User: The target is an HTH arsR-type domain-containing protein: MRAIKHPDTSEFILERMLYALSDPVRLEIVRHLAAVPTASCGELDGGRPKSSVSHHFRVLRESGLVLTEYVGTTHMNRLRQADLESRFPGLIGAILGQRQRP

The starting binder is a nanobody: QLQLVETGGGLVKPGGSLRLSCVVSGFSAGFYADAWVRQAPGKELEWVSSILHGTDYIYYEDSVKGRFTISTDNAKNTLYLQMSSLKPEDTAVYYCARRDVTPPIKTYWGQGTQVTVSS

Where do they meet?

Expert: All structures and outcomes here are computed, with no binding measurements behind them. Numbering runs sequentially along each chain. The binder's CDR2 loop covers the target helix carrying Arg31, Ala34 and Ala35. CDR3 reaches target Gln81, Ala82 and Glu85, while CDR1 rests on target Gly93, Leu96 and Gly97.

User: The first round is p.Lys106Tyr, at a CDR3 position with no lasting target contact. Any binding penalty?

Expert: None is predicted, and no bonus either. Tyrosine also stays clear of the target, which probably explains the indifference. The parent sequence, meaning the best design so far, is unchanged.

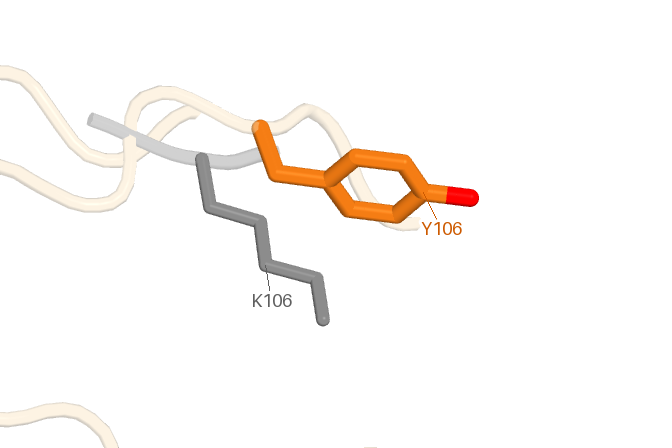
Binder p.Lys106Tyr, with the old side chain gray and the new one orange; target residues, blue in close-ups, are too distant to appear. In every panel, a dashed line is a polar contact in that particular model; a bond that most other predictions lack is treated as absent in the text.

User: CDR3's Val101 grazes target Gln81. Does p.Val101Ile represent an improvement?

Expert: Yes, a predicted improvement, and it becomes the parent sequence. Isoleucine rests against target Ala34, and the backbone of binder Asp100 gains a hydrogen bond to target Gln81. The extra carbon may help seat the loop.

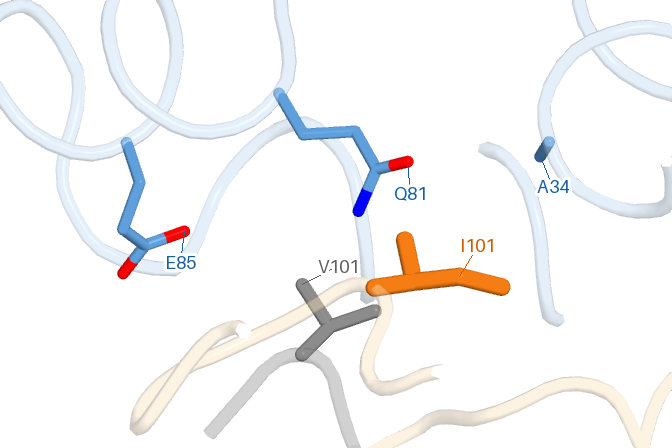
Binder p.Val101Ile with target Ala34, Gln81 and Glu85.

User: CDR2's Tyr59 hydrogen-bonds to target Glu28 and covers His32 and Ala35. If we introduce p.Tyr59Arg, should we expect improvement?

Expert: No, expect a steep decline. No reliable binding pose emerges. Arginine probably suits this partly nonpolar patch poorly, and brings positive charge near target Arg31.

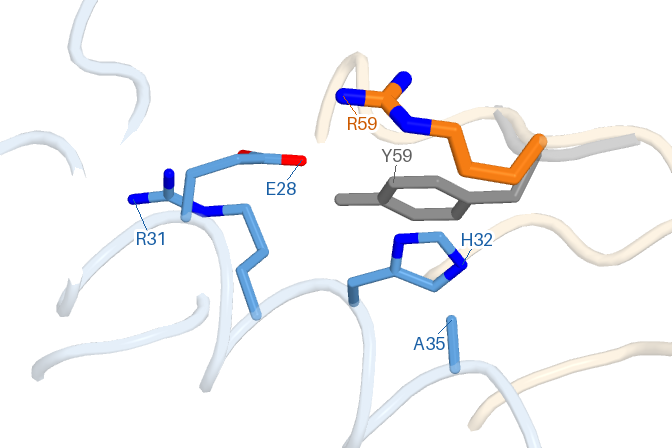
Binder p.Tyr59Arg overlaid on the earlier pose, with target Glu28, Arg31, His32 and Ala35.

User: Binder Ala29 has no stable contact, Thr55 meets target Gly97, and Ile105 lies against target Gln81, Ala82 and Glu85. Is binding lost with p.Ala29Ser/p.Thr55Ser/p.Ile105Glu?

Expert: Yes, predicted binding declines. Ser29 remains free, Ser55 only brushes target Arg99, and Glu105 skims target Gln81 and Ala82. Binder Tyr57 and Asp100 lose hydrogen bonds. Reduced packing may be responsible, but no mutation is isolated.

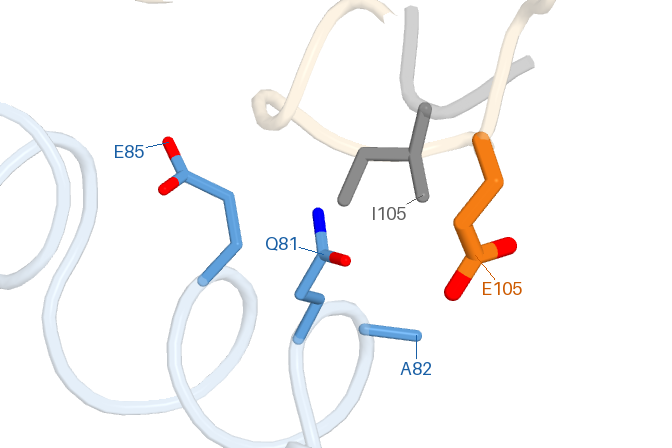
Binder p.Ile105Glu with target Gln81, Ala82 and Glu85.

User: In CDR2, Leu52 sits against target Arg31 and Ala35, while Gly54 has no steady partner. Is p.Leu52Lys/p.Gly54Met likely to be harmful?

Expert: Yes, it is predicted to be very harmful, with no dependable pose. Lysine may be repelled by target Arg31, or losing glycine may strain the loop.

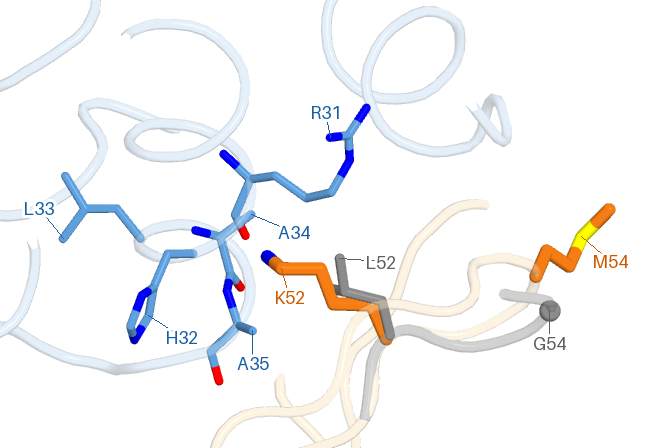
Binder p.Leu52Lys/p.Gly54Met overlaid on the earlier pose, with target Arg31 through Ala35.

User: Binder Arg99, in CDR3, hydrogen-bonds to target Gln81 and the backbone of Leu33, Ala34 and Val36. Good or bad for binding: p.Arg99Asn?

Expert: Neither, by prediction, so the parent sequence stays. Asparagine holds no contact, and some other interactions go too, while binder Thr102 gains target Gly93. The contacts don't explain why this costs so little.

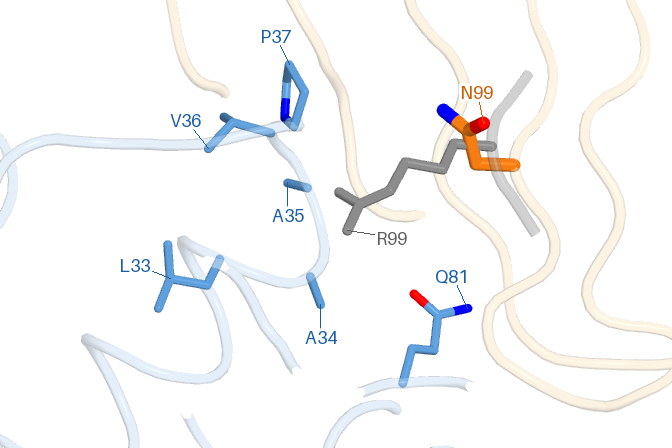
Binder p.Arg99Asn with target Leu33 through Pro37 and Gln81.

User: CDR2's Tyr57 leans on target Arg31 and hydrogen-bonds to the backbone of target Gln100. Any penalty from p.Tyr57Trp?

Expert: Yes, a large predicted penalty. The binder cannot be placed with confidence. Tryptophan lacks the hydroxyl, and its larger rings may not fit beside target Arg31.

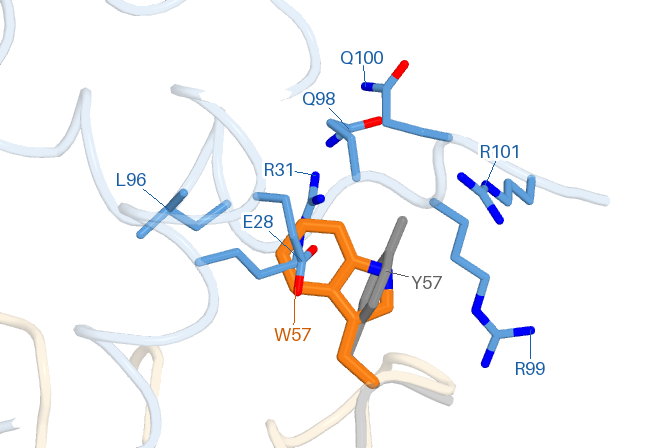
Binder p.Tyr57Trp overlaid on the earlier pose, with target Glu28, Arg31 and Gln100.

User: Binder Ser50 touches target Ala35 and hydrogen-bonds to its backbone, Tyr57 meets target Arg31 and Gln100, and Ile101 meets target Ala34. Is p.Ser50Met/p.Tyr57Leu/p.Ile101Thr an improvement?

Expert: No, a major computed regression, without a trustworthy pose. Losing the Ser50 and Tyr57 hydroxyls could matter, as could crowding by methionine, though the effects are inseparable.

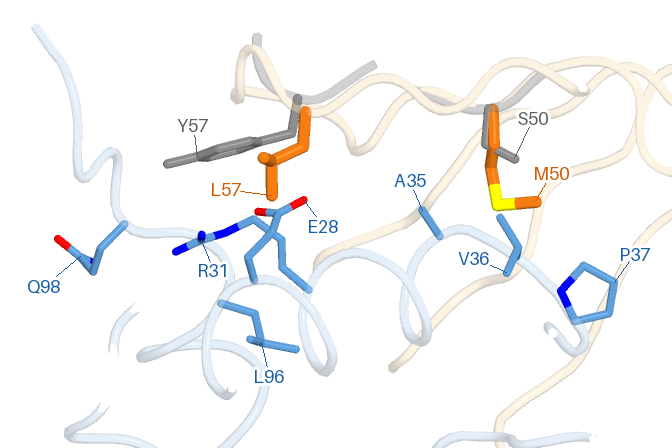
Binder p.Ser50Met/p.Tyr57Leu overlaid on the earlier pose, with target Arg31, Ala35 and Val36.

User: CDR1's Phe31 covers target Gly93, Leu96 and Gly97, and binder Ser50 holds target Ala35. Should we expect p.Phe31Val/p.Ser50Arg to improve the binder?

Expert: No, expect a sharp decline, with no convincing complex. Arginine may be too bulky for serine's place, and valine offers less surface than phenylalanine.

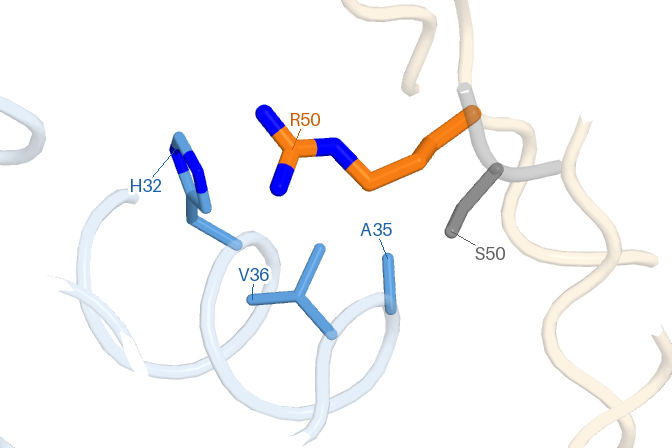
Binder p.Ser50Arg with target His32, Ala35 and Val36.

User: Binder Ser50 and Leu52 both touch target Ala35, and binder Arg99 bonds to the neighboring target backbone. Is binding lost with p.Ser50Tyr/p.Leu52Gln/p.Arg99Glu?

Expert: Yes, modelled binding falls greatly, and the pose is unresolved. Tyrosine may crowd the helix, glutamine is more polar than leucine, and glutamate cannot donate arginine's hydrogen bonds. Any could contribute.

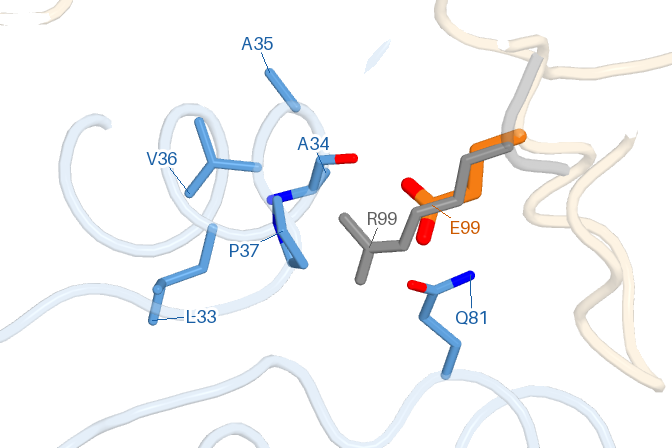
Binder p.Arg99Glu overlaid on the earlier pose, with target Leu33 through Pro37 and Gln81.

User: Binder Phe31 spans target Gly93, Leu96 and Gly97; binder Ala33 and Pro103 touch target Ala35 and Glu85, respectively. Is p.Phe31Leu/p.Ala33Thr/p.Pro103Gln likely to be harmful?

Expert: Yes, harm is predicted. Leu31 keeps only target Leu96, Thr33 retains target Ala35, and Gln103 hardly reaches target Glu85. Binder Tyr57, Arg99 and Asp100 lose hydrogen bonds, suggesting a looser fit overall.

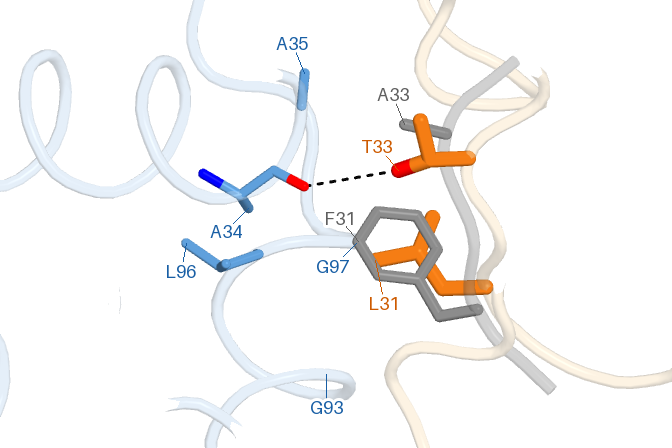
Binder p.Phe31Leu/p.Ala33Thr with target Ala35, Gly93, Leu96 and Gly97.

User: Binder Ala33 touches target Ala35, Gly54 is free, and Asp56 grazes target Arg99. Good or bad: p.Ala33Gln/p.Gly54Tyr/p.Asp56Met?

Expert: Very bad, in the predictions. With no credible pose to inspect, one guess is that the larger side chains crowd the interface or distort CDR2.

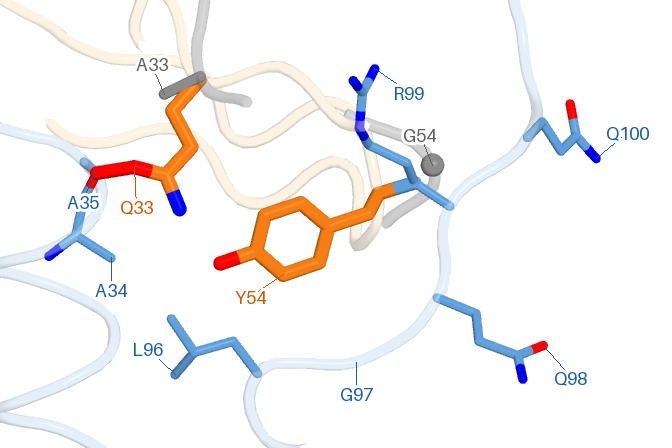
Binder p.Ala33Gln/p.Gly54Tyr with target Ala34, Ala35 and Leu96 through Gln100.

User: Between binder Gly54 and Asp56, Thr55 rests on target Gly97. Any penalty from p.Gly54Trp/p.Thr55Glu/p.Asp56His?

Expert: Yes, a heavy predicted penalty, and placement is uncertain. Every variant replacing Gly54 fares badly, so the loop may need glycine's flexibility, although that mutation never comes alone.

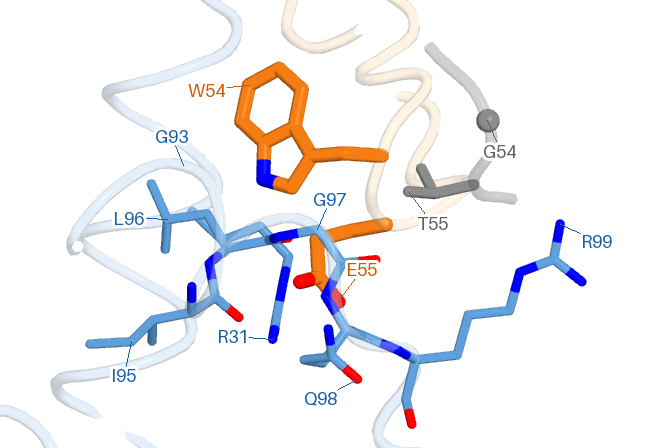
Binder p.Gly54Trp/p.Thr55Glu overlaid on the earlier pose, with target Arg31, Gly97 and Arg99.

User: Back to binder Tyr59, against target Glu28, His32 and Ala35. Does p.Tyr59Asn improve binding?

Expert: No, a large predicted regression, with no reliable pose. Asparagine and arginine can both form hydrogen bonds, so what they fail to replace is probably the ring's nonpolar packing.

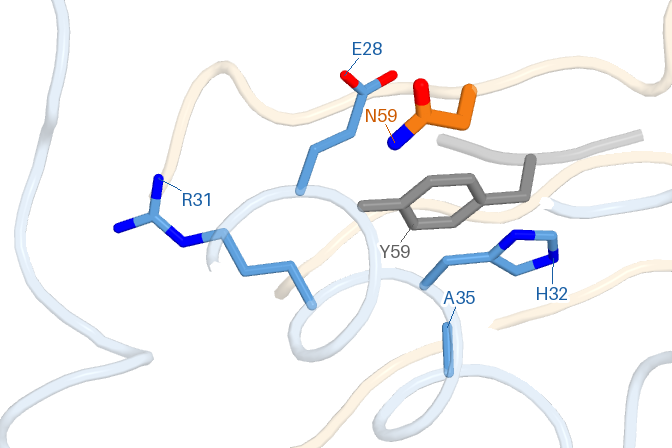
Binder p.Tyr59Asn with target Glu28, Arg31, His32 and Ala35.

User: Binder Tyr57, Tyr59 and Arg99 line the target helix at Arg31, His32 and Ala34. Should we expect improvement from p.Tyr57Gly/p.Tyr59Asn/p.Arg99Asn?

Expert: No, expect a severe decline, again without a settled pose. The p.Tyr59Asn mutation could suffice, given its effect alone, whereas p.Arg99Asn alone is about neutral.

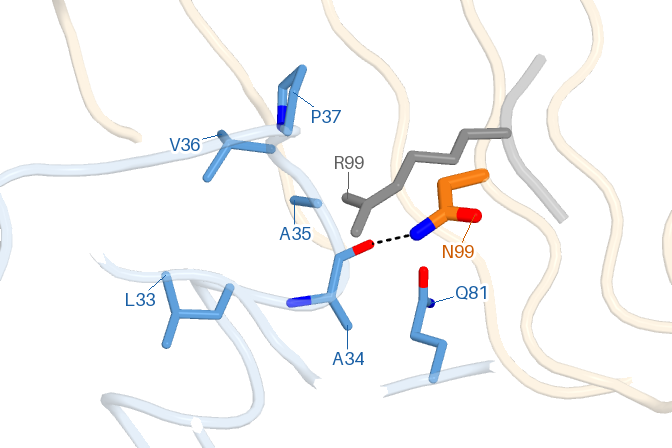
Binder p.Arg99Asn with target Leu33 through Pro37 and Gln81.

User: Binder Phe31 lies around target Leu96, binder Arg99 bonds to the target backbone and Gln81, and Pro103 meets target Glu85. Is binding lost with p.Phe31Tyr/p.Arg99Leu/p.Pro103Arg?

Expert: Yes, computed binding declines. Tyr31 covers target Gly93, Ala94 and Gly97, Leu99 merely brushes target Ala34 and Gln81, and Arg103 finds no partner. Binder Asp100 loses its bond to target Gln81, so CDR3 may be less well seated, though no single mutation can be blamed.

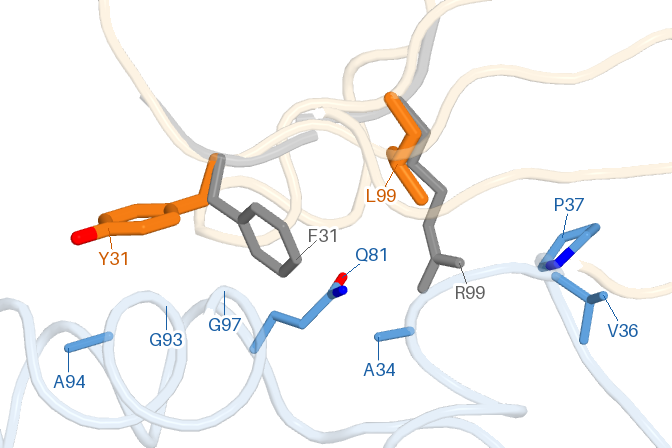
Binder p.Phe31Tyr/p.Arg99Leu with target Ala34, Gln81, Gly93, Ala94 and Gly97.

User: In CDR3, Asp100's backbone bonds to target Gln81, Ile101 touches target Ala34, and Ile105 covers target Gln81, Ala82 and Glu85. Is p.Asp100Gly/p.Ile101Val/p.Ile105Asp likely to be harmful?

Expert: No, it is predicted to be beneficial, and becomes the parent sequence. Asp105 loses contact, but the backbones of Gly100 and the restored Val101 both bond to target Gln81. Val101 keeps target Ala34, and binder Pro104 settles on target Gln81 and Ala82. Glycine may let the loop rearrange, although the credit belongs to the combination.

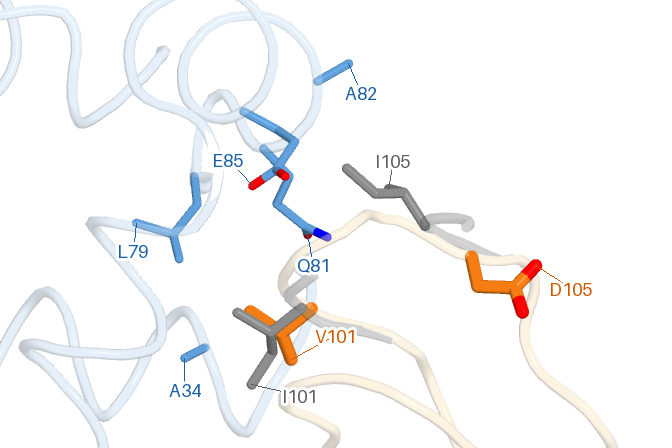
Binder p.Ile101Val/p.Ile105Asp with target Ala34, Gln81, Ala82 and Glu85.

User: Binder Tyr59 now bonds to target Glu28 and covers Arg31, His32 and Ala35, while binder Lys106 remains free. Good or bad: p.Tyr59Leu/p.Lys106Tyr?

Expert: Good, by prediction, and both enter the parent sequence. The pose shifts, with Leu59 on target His32 and Tyr106 on target Pro37. Binder Phe31 leaves its patch, while binder Tyr32 gains target Ala34, Leu79 and Gln81. Leucine may preserve the nonpolar character that arginine and asparagine lack. Tyr106 is neutral in the first round, so any benefit from it probably depends on context.

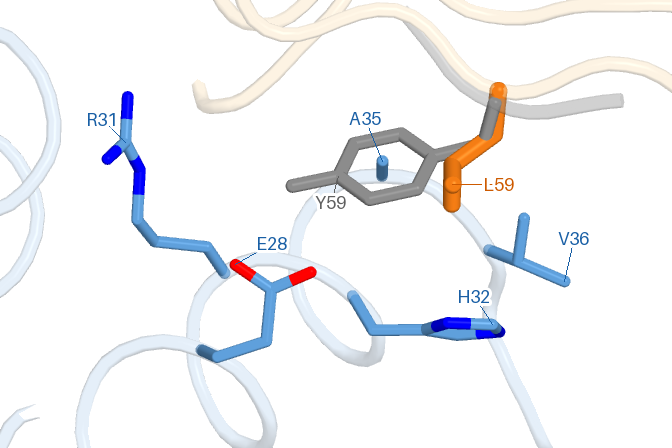
Binder p.Tyr59Leu with target Glu28, Arg31, His32, Ala35 and Val36.

User: Binder Gly30 and Ile58 have no lasting contacts, and Leu59 touches target His32. Any penalty from p.Gly30Asp/p.Ile58Thr/p.Leu59Tyr?

Expert: None; it's a predicted bonus, and all are kept. Asp30 and Thr58 stay off the target, while Tyr59 spans target His32, Ala35 and Val36. Binder Ala33 gains target Ala35, though Tyr57 loses target Glu28 and His32. The broader ring plausibly helps, but its effect isn't isolated.

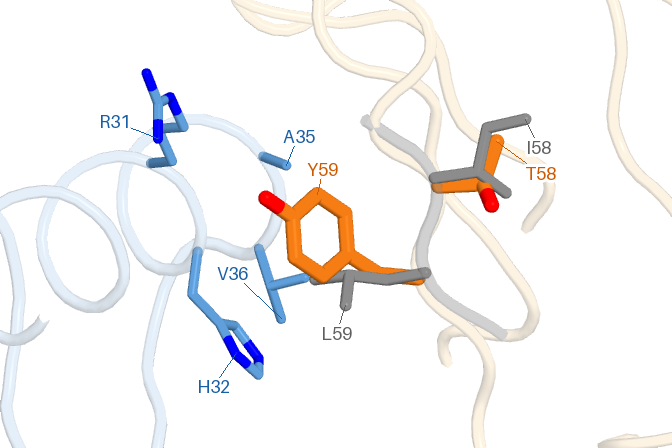
Binder p.Ile58Thr/p.Leu59Tyr with target Arg31, His32, Ala35 and Val36.

User: Which design is best overall, and what does this target want?

Expert: That last variant, with a confidently modelled interface and far better predicted binding than the start: QLQLVETGGGLVKPGGSLRLSCVVSGFSADFYADAWVRQAPGKELEWVSSILHGTDYTYYEDSVKGRFTISTDNAKNTLYLQMSSLKPEDTAVYYCARRGVTPPDYTYWGQGTQVTVSS

Its net changes are p.Gly30Asp/p.Ile58Thr/p.Asp100Gly/p.Ile105Asp/p.Lys106Tyr.

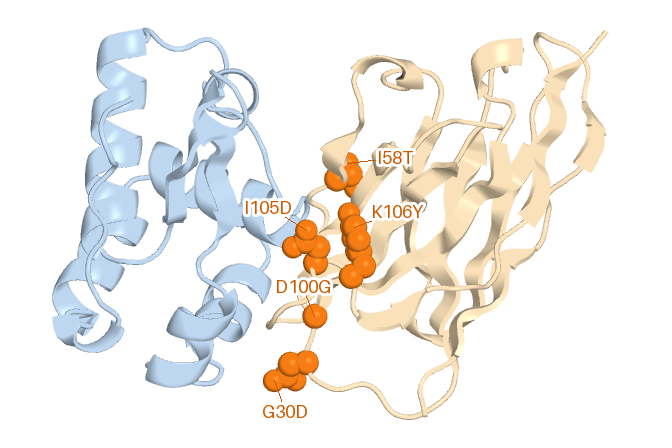
The final complex, target pale blue and binder pale orange, with side chains that differ from the start as orange spheres.

The predictions favor a close fit around the target helix from Arg31 to Ala35. On the binder, that means small Ala33 and Ser50, nonpolar Leu52, tyrosine at 57, and tyrosine or perhaps leucine at 59.

They also favor a CDR3 whose backbone bonds to target Gln81 through Gly100 and Val101. In the final pose, binder Tyr32 covers target Ala34, Leu79 and Ile92, and binder Tyr106 covers target Pro37. Binder Asp56 and Asp105 form salt bridges with target Arg99 and Arg78, respectively, though neither is tested alone. Binder Arg99 looks central, yet asparagine is tolerated there in an earlier design.

The predictions argue against tryptophan at binder position 57 and arginine or asparagine at 59. Less certainly, because the evidence comes from combined mutations, they disfavor bulk at 50, polar or charged side chains at 52, and replacing Gly54 or Pro103.